# Shaping a nanobody for the surface of MobA

How does a binder cover an oily patch bordered by charges and exposed backbone? This site on molybdopterin-guanine dinucleotide biosynthesis protein A (MobA) from Alphaproteobacteria sets valine, isoleucine and phenylalanine beside acidic side chains and an alanine-rich loop. A partner must bury the nonpolar surface without stranding polar groups away from water.

Target sequence: MSTALASIDVGVVAERRDAANPWIDHVWTPSAVVHGAPAAEPWTIIHEDNGRAEFFVGLAKIELFASATAHYRDNLASGDPRVWVILRPTGVSPPFDLVAVTADPAEGEGYTQAGADLVDAVTMPASIIEFVAGFVAEHHVEREFFKRKRDRHPSDALSKRPRGDNDER

Starting nanobody: DVQLQESGGGLVQAGGSLRLSCAASGSFLSIFFAGWWRQAPGKEREFVARIIGDGDTILADSVKGRFTISIDSAENTLALQMNRLKPEDTAVYYCFALFSRRYWGQGTQVTVSS

Every structure and binding effect here is computed, not measured. Numbering is sequential along each chain and follows no antibody scheme. All swaps are in the binder, and each mutant is built from and compared with the baseline, the best design so far.

## Mutant 1

Q: Is predicted binding impaired by F99→L?

A: No, it is about the same, and the baseline stays. This CDR3 residue makes a backbone-to-backbone hydrogen bond with target A40, which leucine keeps. A bond that needs no aromatic ring may explain the tolerance, although binder F32 loses contact with target V34.

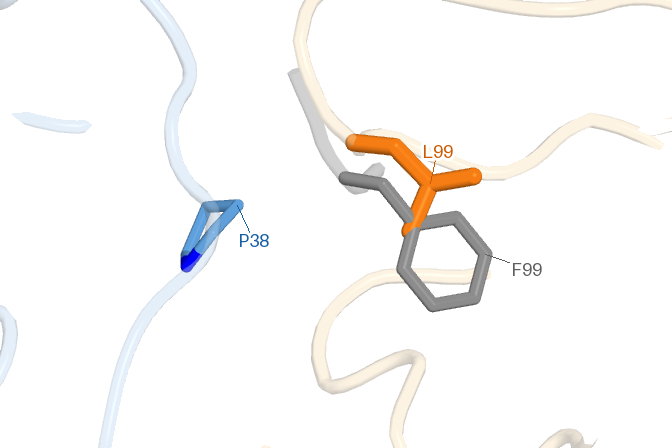
F99→L beside target P38, with the old side chain gray, the new one orange and the target blue. The close-ups each come from a single predicted structure, whose polar contacts are dashed; only those that persist from model to model count as bonds in the text.

## Mutant 2

Q: What is the expected affinity change for L98→K?

A: A large decrease. In CDR3, L98 rests against target A40, whereas the lysine mutant cannot be placed reliably on the target. A charge is probably costly in this nonpolar spot.

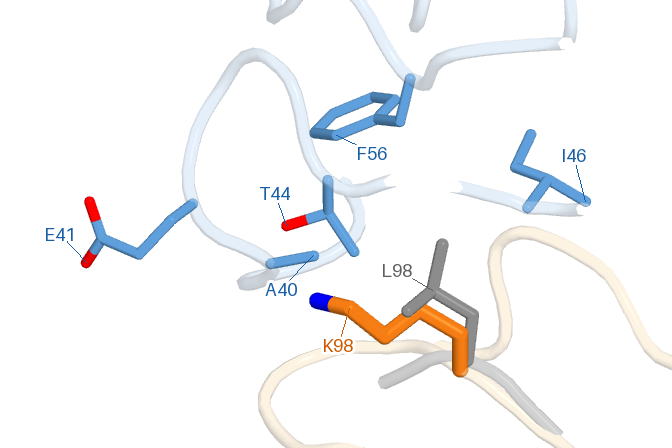
L98→K, overlaid on the baseline pose, near target A40, E41, T44, I46 and F56.

## Mutant 3

Q: True or false: R50→Q would boost predicted affinity.

A: False; it falls sharply. R50 in CDR2 lies against target H47 and forms a salt bridge with target E54. With glutamine, no dependable binding arrangement emerges, plausibly because a shorter, neutral side chain cannot supply that ion pair.

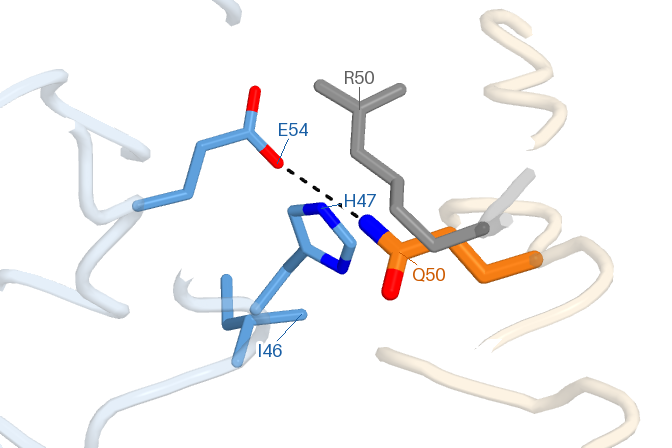
R50→Q near target I46, H47 and E54.

## Mutant 4

Q: Does the L98→D mutant lose affinity in the model?

A: Yes, a great deal. Leucine's contact with target A40 gives way to an uncertain complex. Since both charges fare badly here, the likely requirement is nonpolar character.

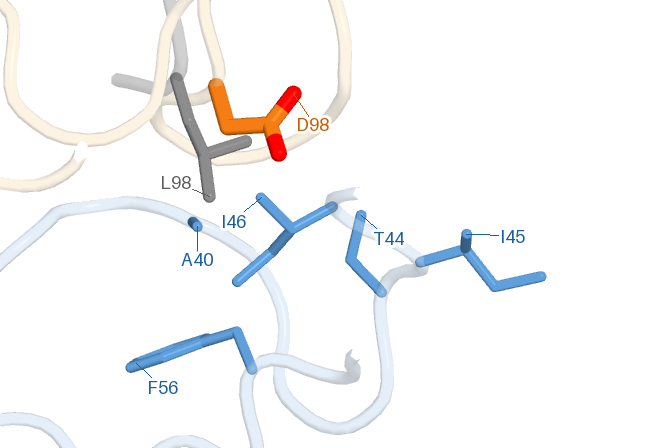
L98→D near target A40, T44, I45, I46 and F56.

## Mutant 5

Q: Does F99→W impair computed binding?

A: Yes, it does. The backbone hydrogen bond moves from target A40 to A39. In CDR1, F33 loses target P38 and F56, while binder F32 picks up target G11, V13 and F56. The larger ring appears to shift how the binder sits, and the new contacts do not seem to compensate.

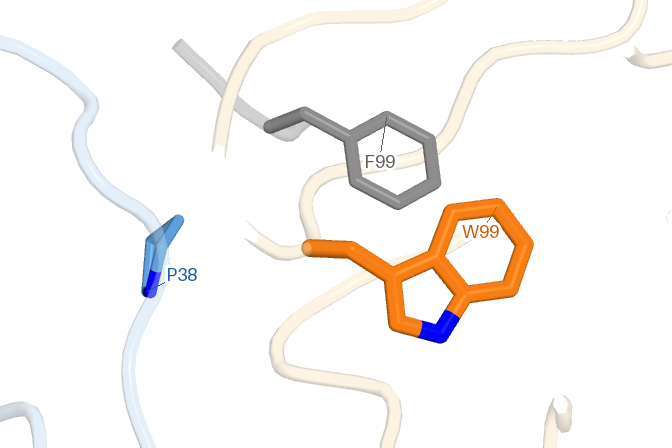
F99→W beside target P38.

## Mutant 6

Q: Before F99→L + R102→S goes on an order sheet, is it expected to hurt binding?

A: Yes, predicted binding suffers. L99 loses the bond to target A40 and only grazes target P38 and A39. Also in CDR3, position 102 trades faint contact with target I45 and I46 for faint contact with T44. Binder F47 and L98 gain target E48 and F56, respectively. Since F99→L alone is neutral, suspicion falls on R102→S or on the combination.

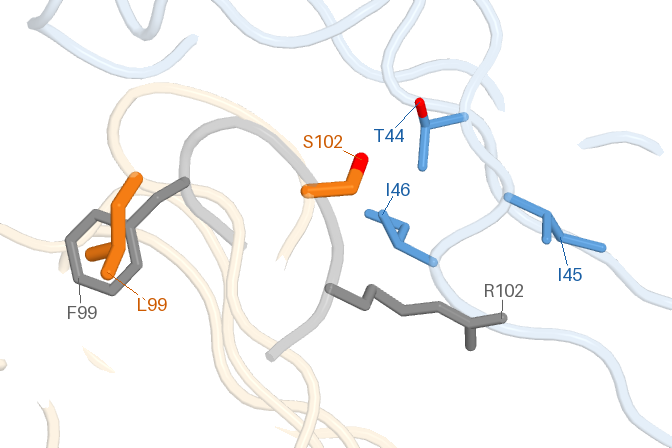
F99→L + R102→S with target T44, I45 and I46.

## Mutant 7

Q: Is modelled binding impaired by R50→Y + L98→F?

A: Yes, severely, and the binder's placement becomes doubtful. Tyrosine cannot reproduce the salt bridge to target E54, and phenylalanine may crowd the space by target A40. Their effects cannot be separated.

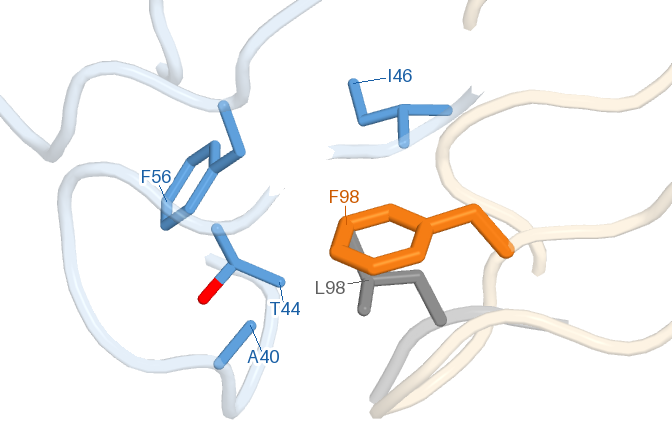
The L98→F swap near target A40, T44, I46 and F56.

## Mutant 8

Q: What affinity change is expected from F33→N?

A: A steep drop. The F33 ring in CDR1 nestles among target V13, V34, P38, I46 and F56, the site's hydrophobic centre. Small, polar asparagine presumably cannot fill that space, and the mutant yields no trustworthy complex.

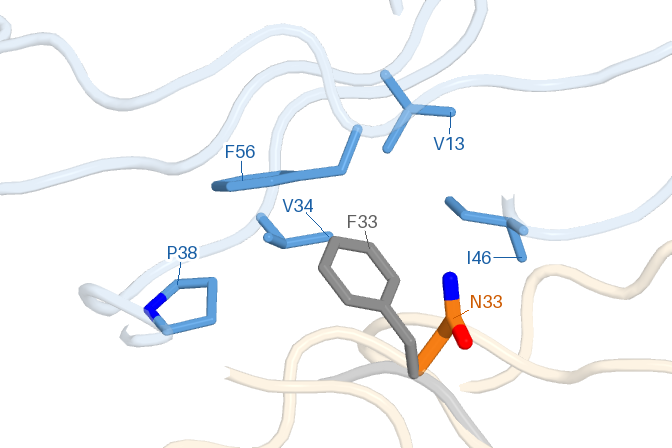
F33→N, overlaid on the baseline pose, among target V13, V34, P38, I46 and F56.

## Mutant 9

Q: True or false: F32→I + R50→E would raise computed affinity.

A: False; it drops a long way, with no reliable fit. F32 in CDR1 normally covers the target stretch from V34 to P38, and isoleucine offers less surface. Glutamate at binder position 50 would face the like charge of target E54. Either swap could contribute.

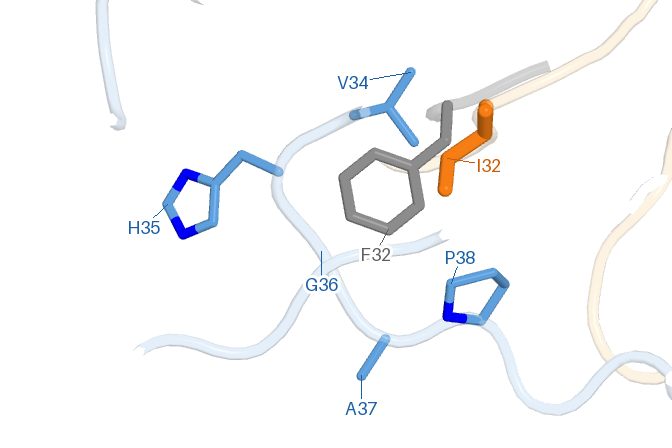
The F32→I swap beside target V34, H35, G36, A37 and P38.

## Mutant 10

Q: Does the R50→V mutant lose predicted affinity?

A: Yes, heavily, and its position on the target is unresolved. Valine lacks arginine's reach toward target H47 and its charge for target E54. Together with the glutamine result, this suggests that neither polarity nor hydrophobicity alone suffices.

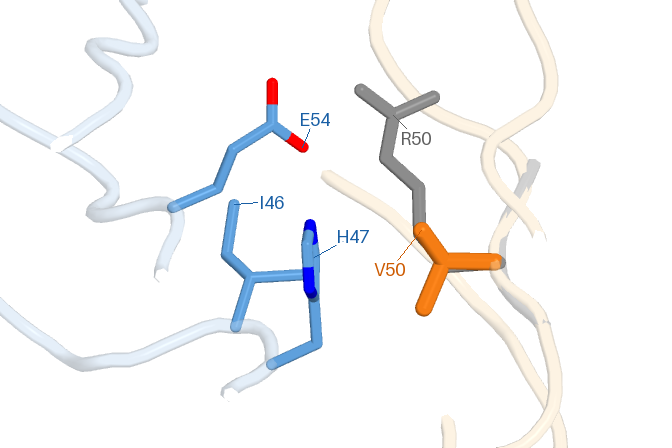
R50→V, overlaid on the baseline pose, near target I46, H47 and E54.

## Mutant 11

Q: Does G55→E impair modelled binding?

A: No, it improves it, and this mutant becomes the baseline. Neither glycine nor glutamate at this CDR2 position holds a consistent target contact in this comparison, so the contacts do not explain the gain.

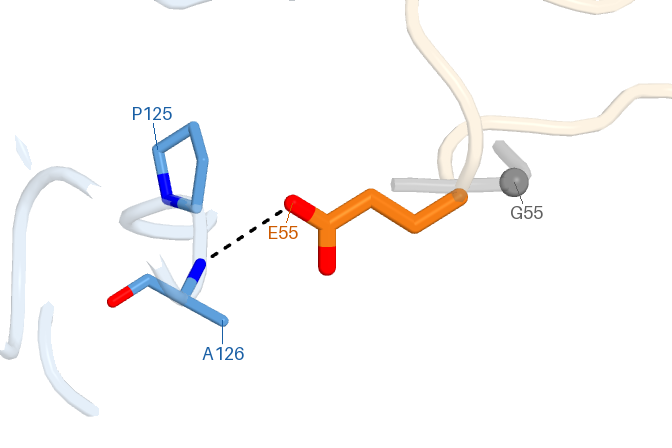
G55→E near target P125 and A126.

## Mutant 12

Q: Before anyone orders I58→A + F99→Y, is it predicted to hurt binding?

A: Yes, it is. In CDR2, alanine gives up I58's light touch on target E54. Y99 keeps the backbone bond to target A40 and adds one to A39. Binder framework residue W37 gains target H47, while binder F33 loses target V34. Neither swap can be singled out, but an extra hydrogen bond evidently guarantees nothing.

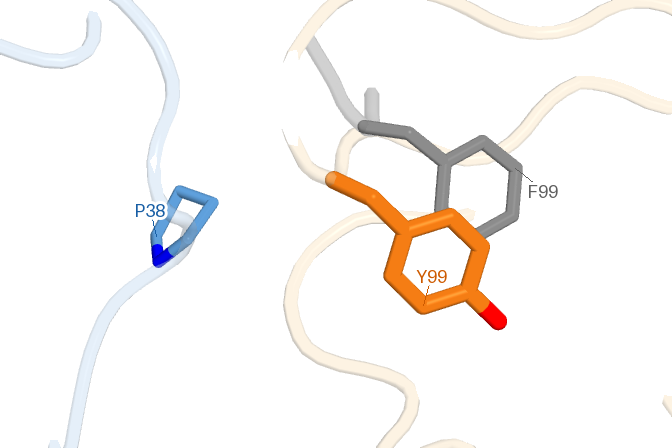
The F99→Y swap beside target P38.

## Mutant 13

Q: Is predicted binding impaired by D56→N?

A: Not at all; it is enhanced, and N56 joins E55 in the baseline. Both old and new CDR2 side chains merely brush target S31 and A32, so the contacts offer no explanation. Removing a negative charge near an acidic target might help.

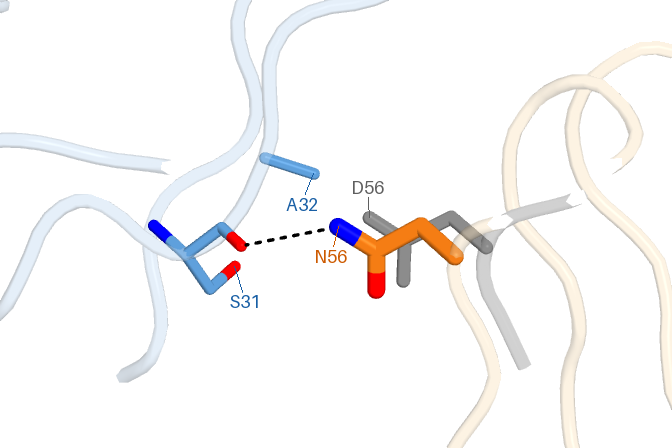
D56→N beside target S31 and A32.

## Mutant 14

Q: What is the expected affinity change for I52→F + R102→S?

A: A large decrease. In the current baseline, I52 of CDR2 contacts target V13, A32 and V34, and binder R102 hydrogen-bonds to the backbone of target I46. The mutant has no convincing bound arrangement. Serine is probably too short for that bond, though this pair cannot assign the blame.

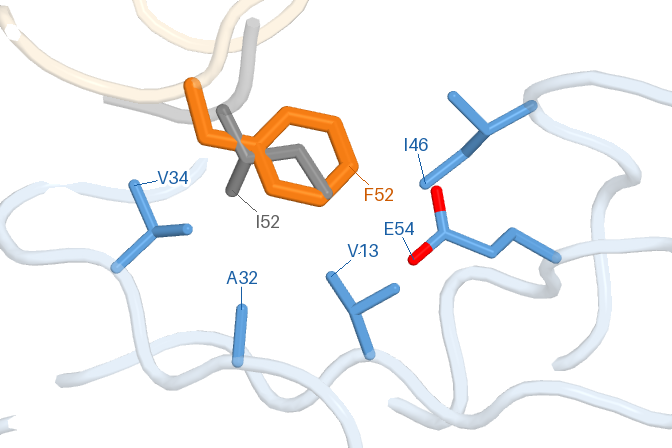
The I52→F swap near target V13, A32, V34, I46 and E54.

## Mutant 15

Q: True or false: I52→F + F99→Y would boost predicted affinity.

A: True, it goes up, and both swaps enter the baseline. F52 keeps target V13 and exchanges target A32 and V34 for I46 and E54. Y99 retains the backbone bond to target A40, and binder L98 gains target F56. The new ring at 52 may cover the hydrophobic strands better, but neither swap is tested alone.

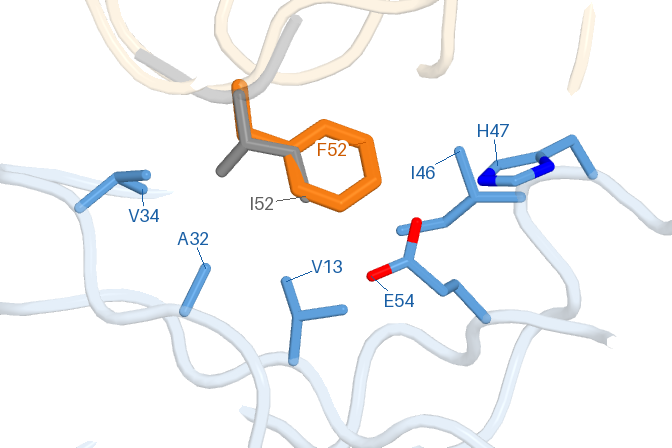
The I52→F swap with target V13, A32, V34, I46, H47 and E54.

## Mutant 16

Q: Does the R102→L mutant lose computed affinity?

A: Yes, by a wide margin. Leucine's side chain cannot hydrogen-bond to the backbone of target I46 and only skims it and target I45. Binder Y99 loses its bond to target A40. Binder E55, which in this baseline touches target P125 and bonds to the backbone of A126, loses both. Although binder F33 gains target A37, these scattered losses suggest that arginine helps seat the whole binder.

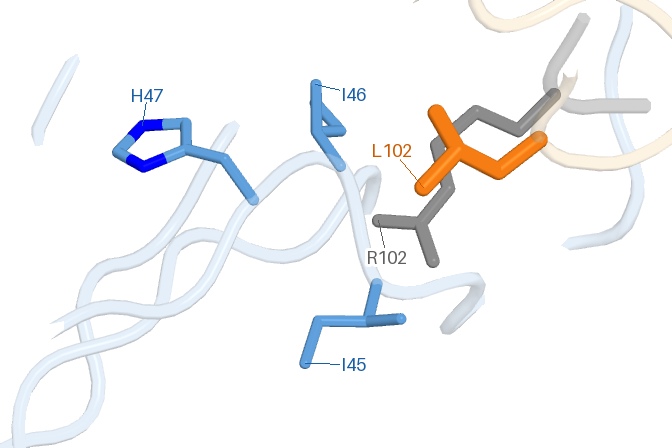
R102→L beside target I45, I46 and H47.

## What the target wants

The best design is mutant 15, carrying I52→F + G55→E + D56→N + F99→Y. Its predicted binding is far better than the starting nanobody's, and its interface is modelled with confidence.

Final sequence: DVQLQESGGGLVQAGGSLRLSCAASGSFLSIFFAGWWRQAPGKEREFVARIFGDENTILADSVKGRFTISIDSAENTLALQMNRLKPEDTAVYYCFALYSRRYWGQGTQVTVSS

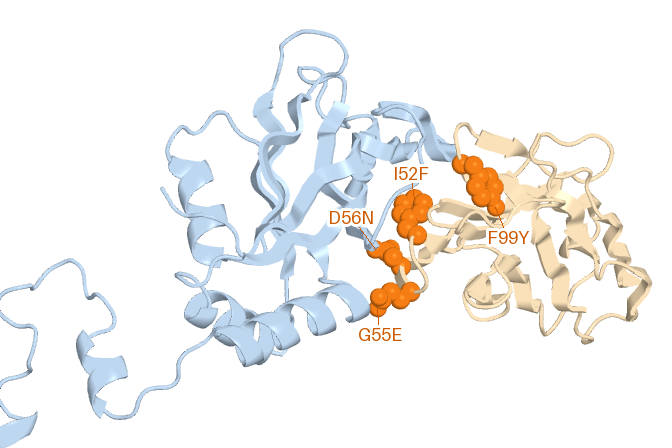
The final complex, with the target pale blue, the binder pale orange and side chains that differ from the start as orange spheres.

The predictions favor a nonpolar core: aromatic binder F33 on the patch around target V13, V34 and I46, and binder L98 against target P38, A40 and F56. Binder F32, W37, F47 and F96 add aromatic contacts, though none is tested alone. Around that core, the models favor two binder arginines, R50 paired with target E54 and R102 reaching the backbone of target I46.

At the binder's rim, they prefer glutamate at 55 and asparagine at 56. Binder F52 and Y99 are favored as a pair, with position 99 holding target A40 through its backbone. The predictions argue against a charge at binder position 98, a small polar residue at 33, tryptophan at 99, and replacing either arginine.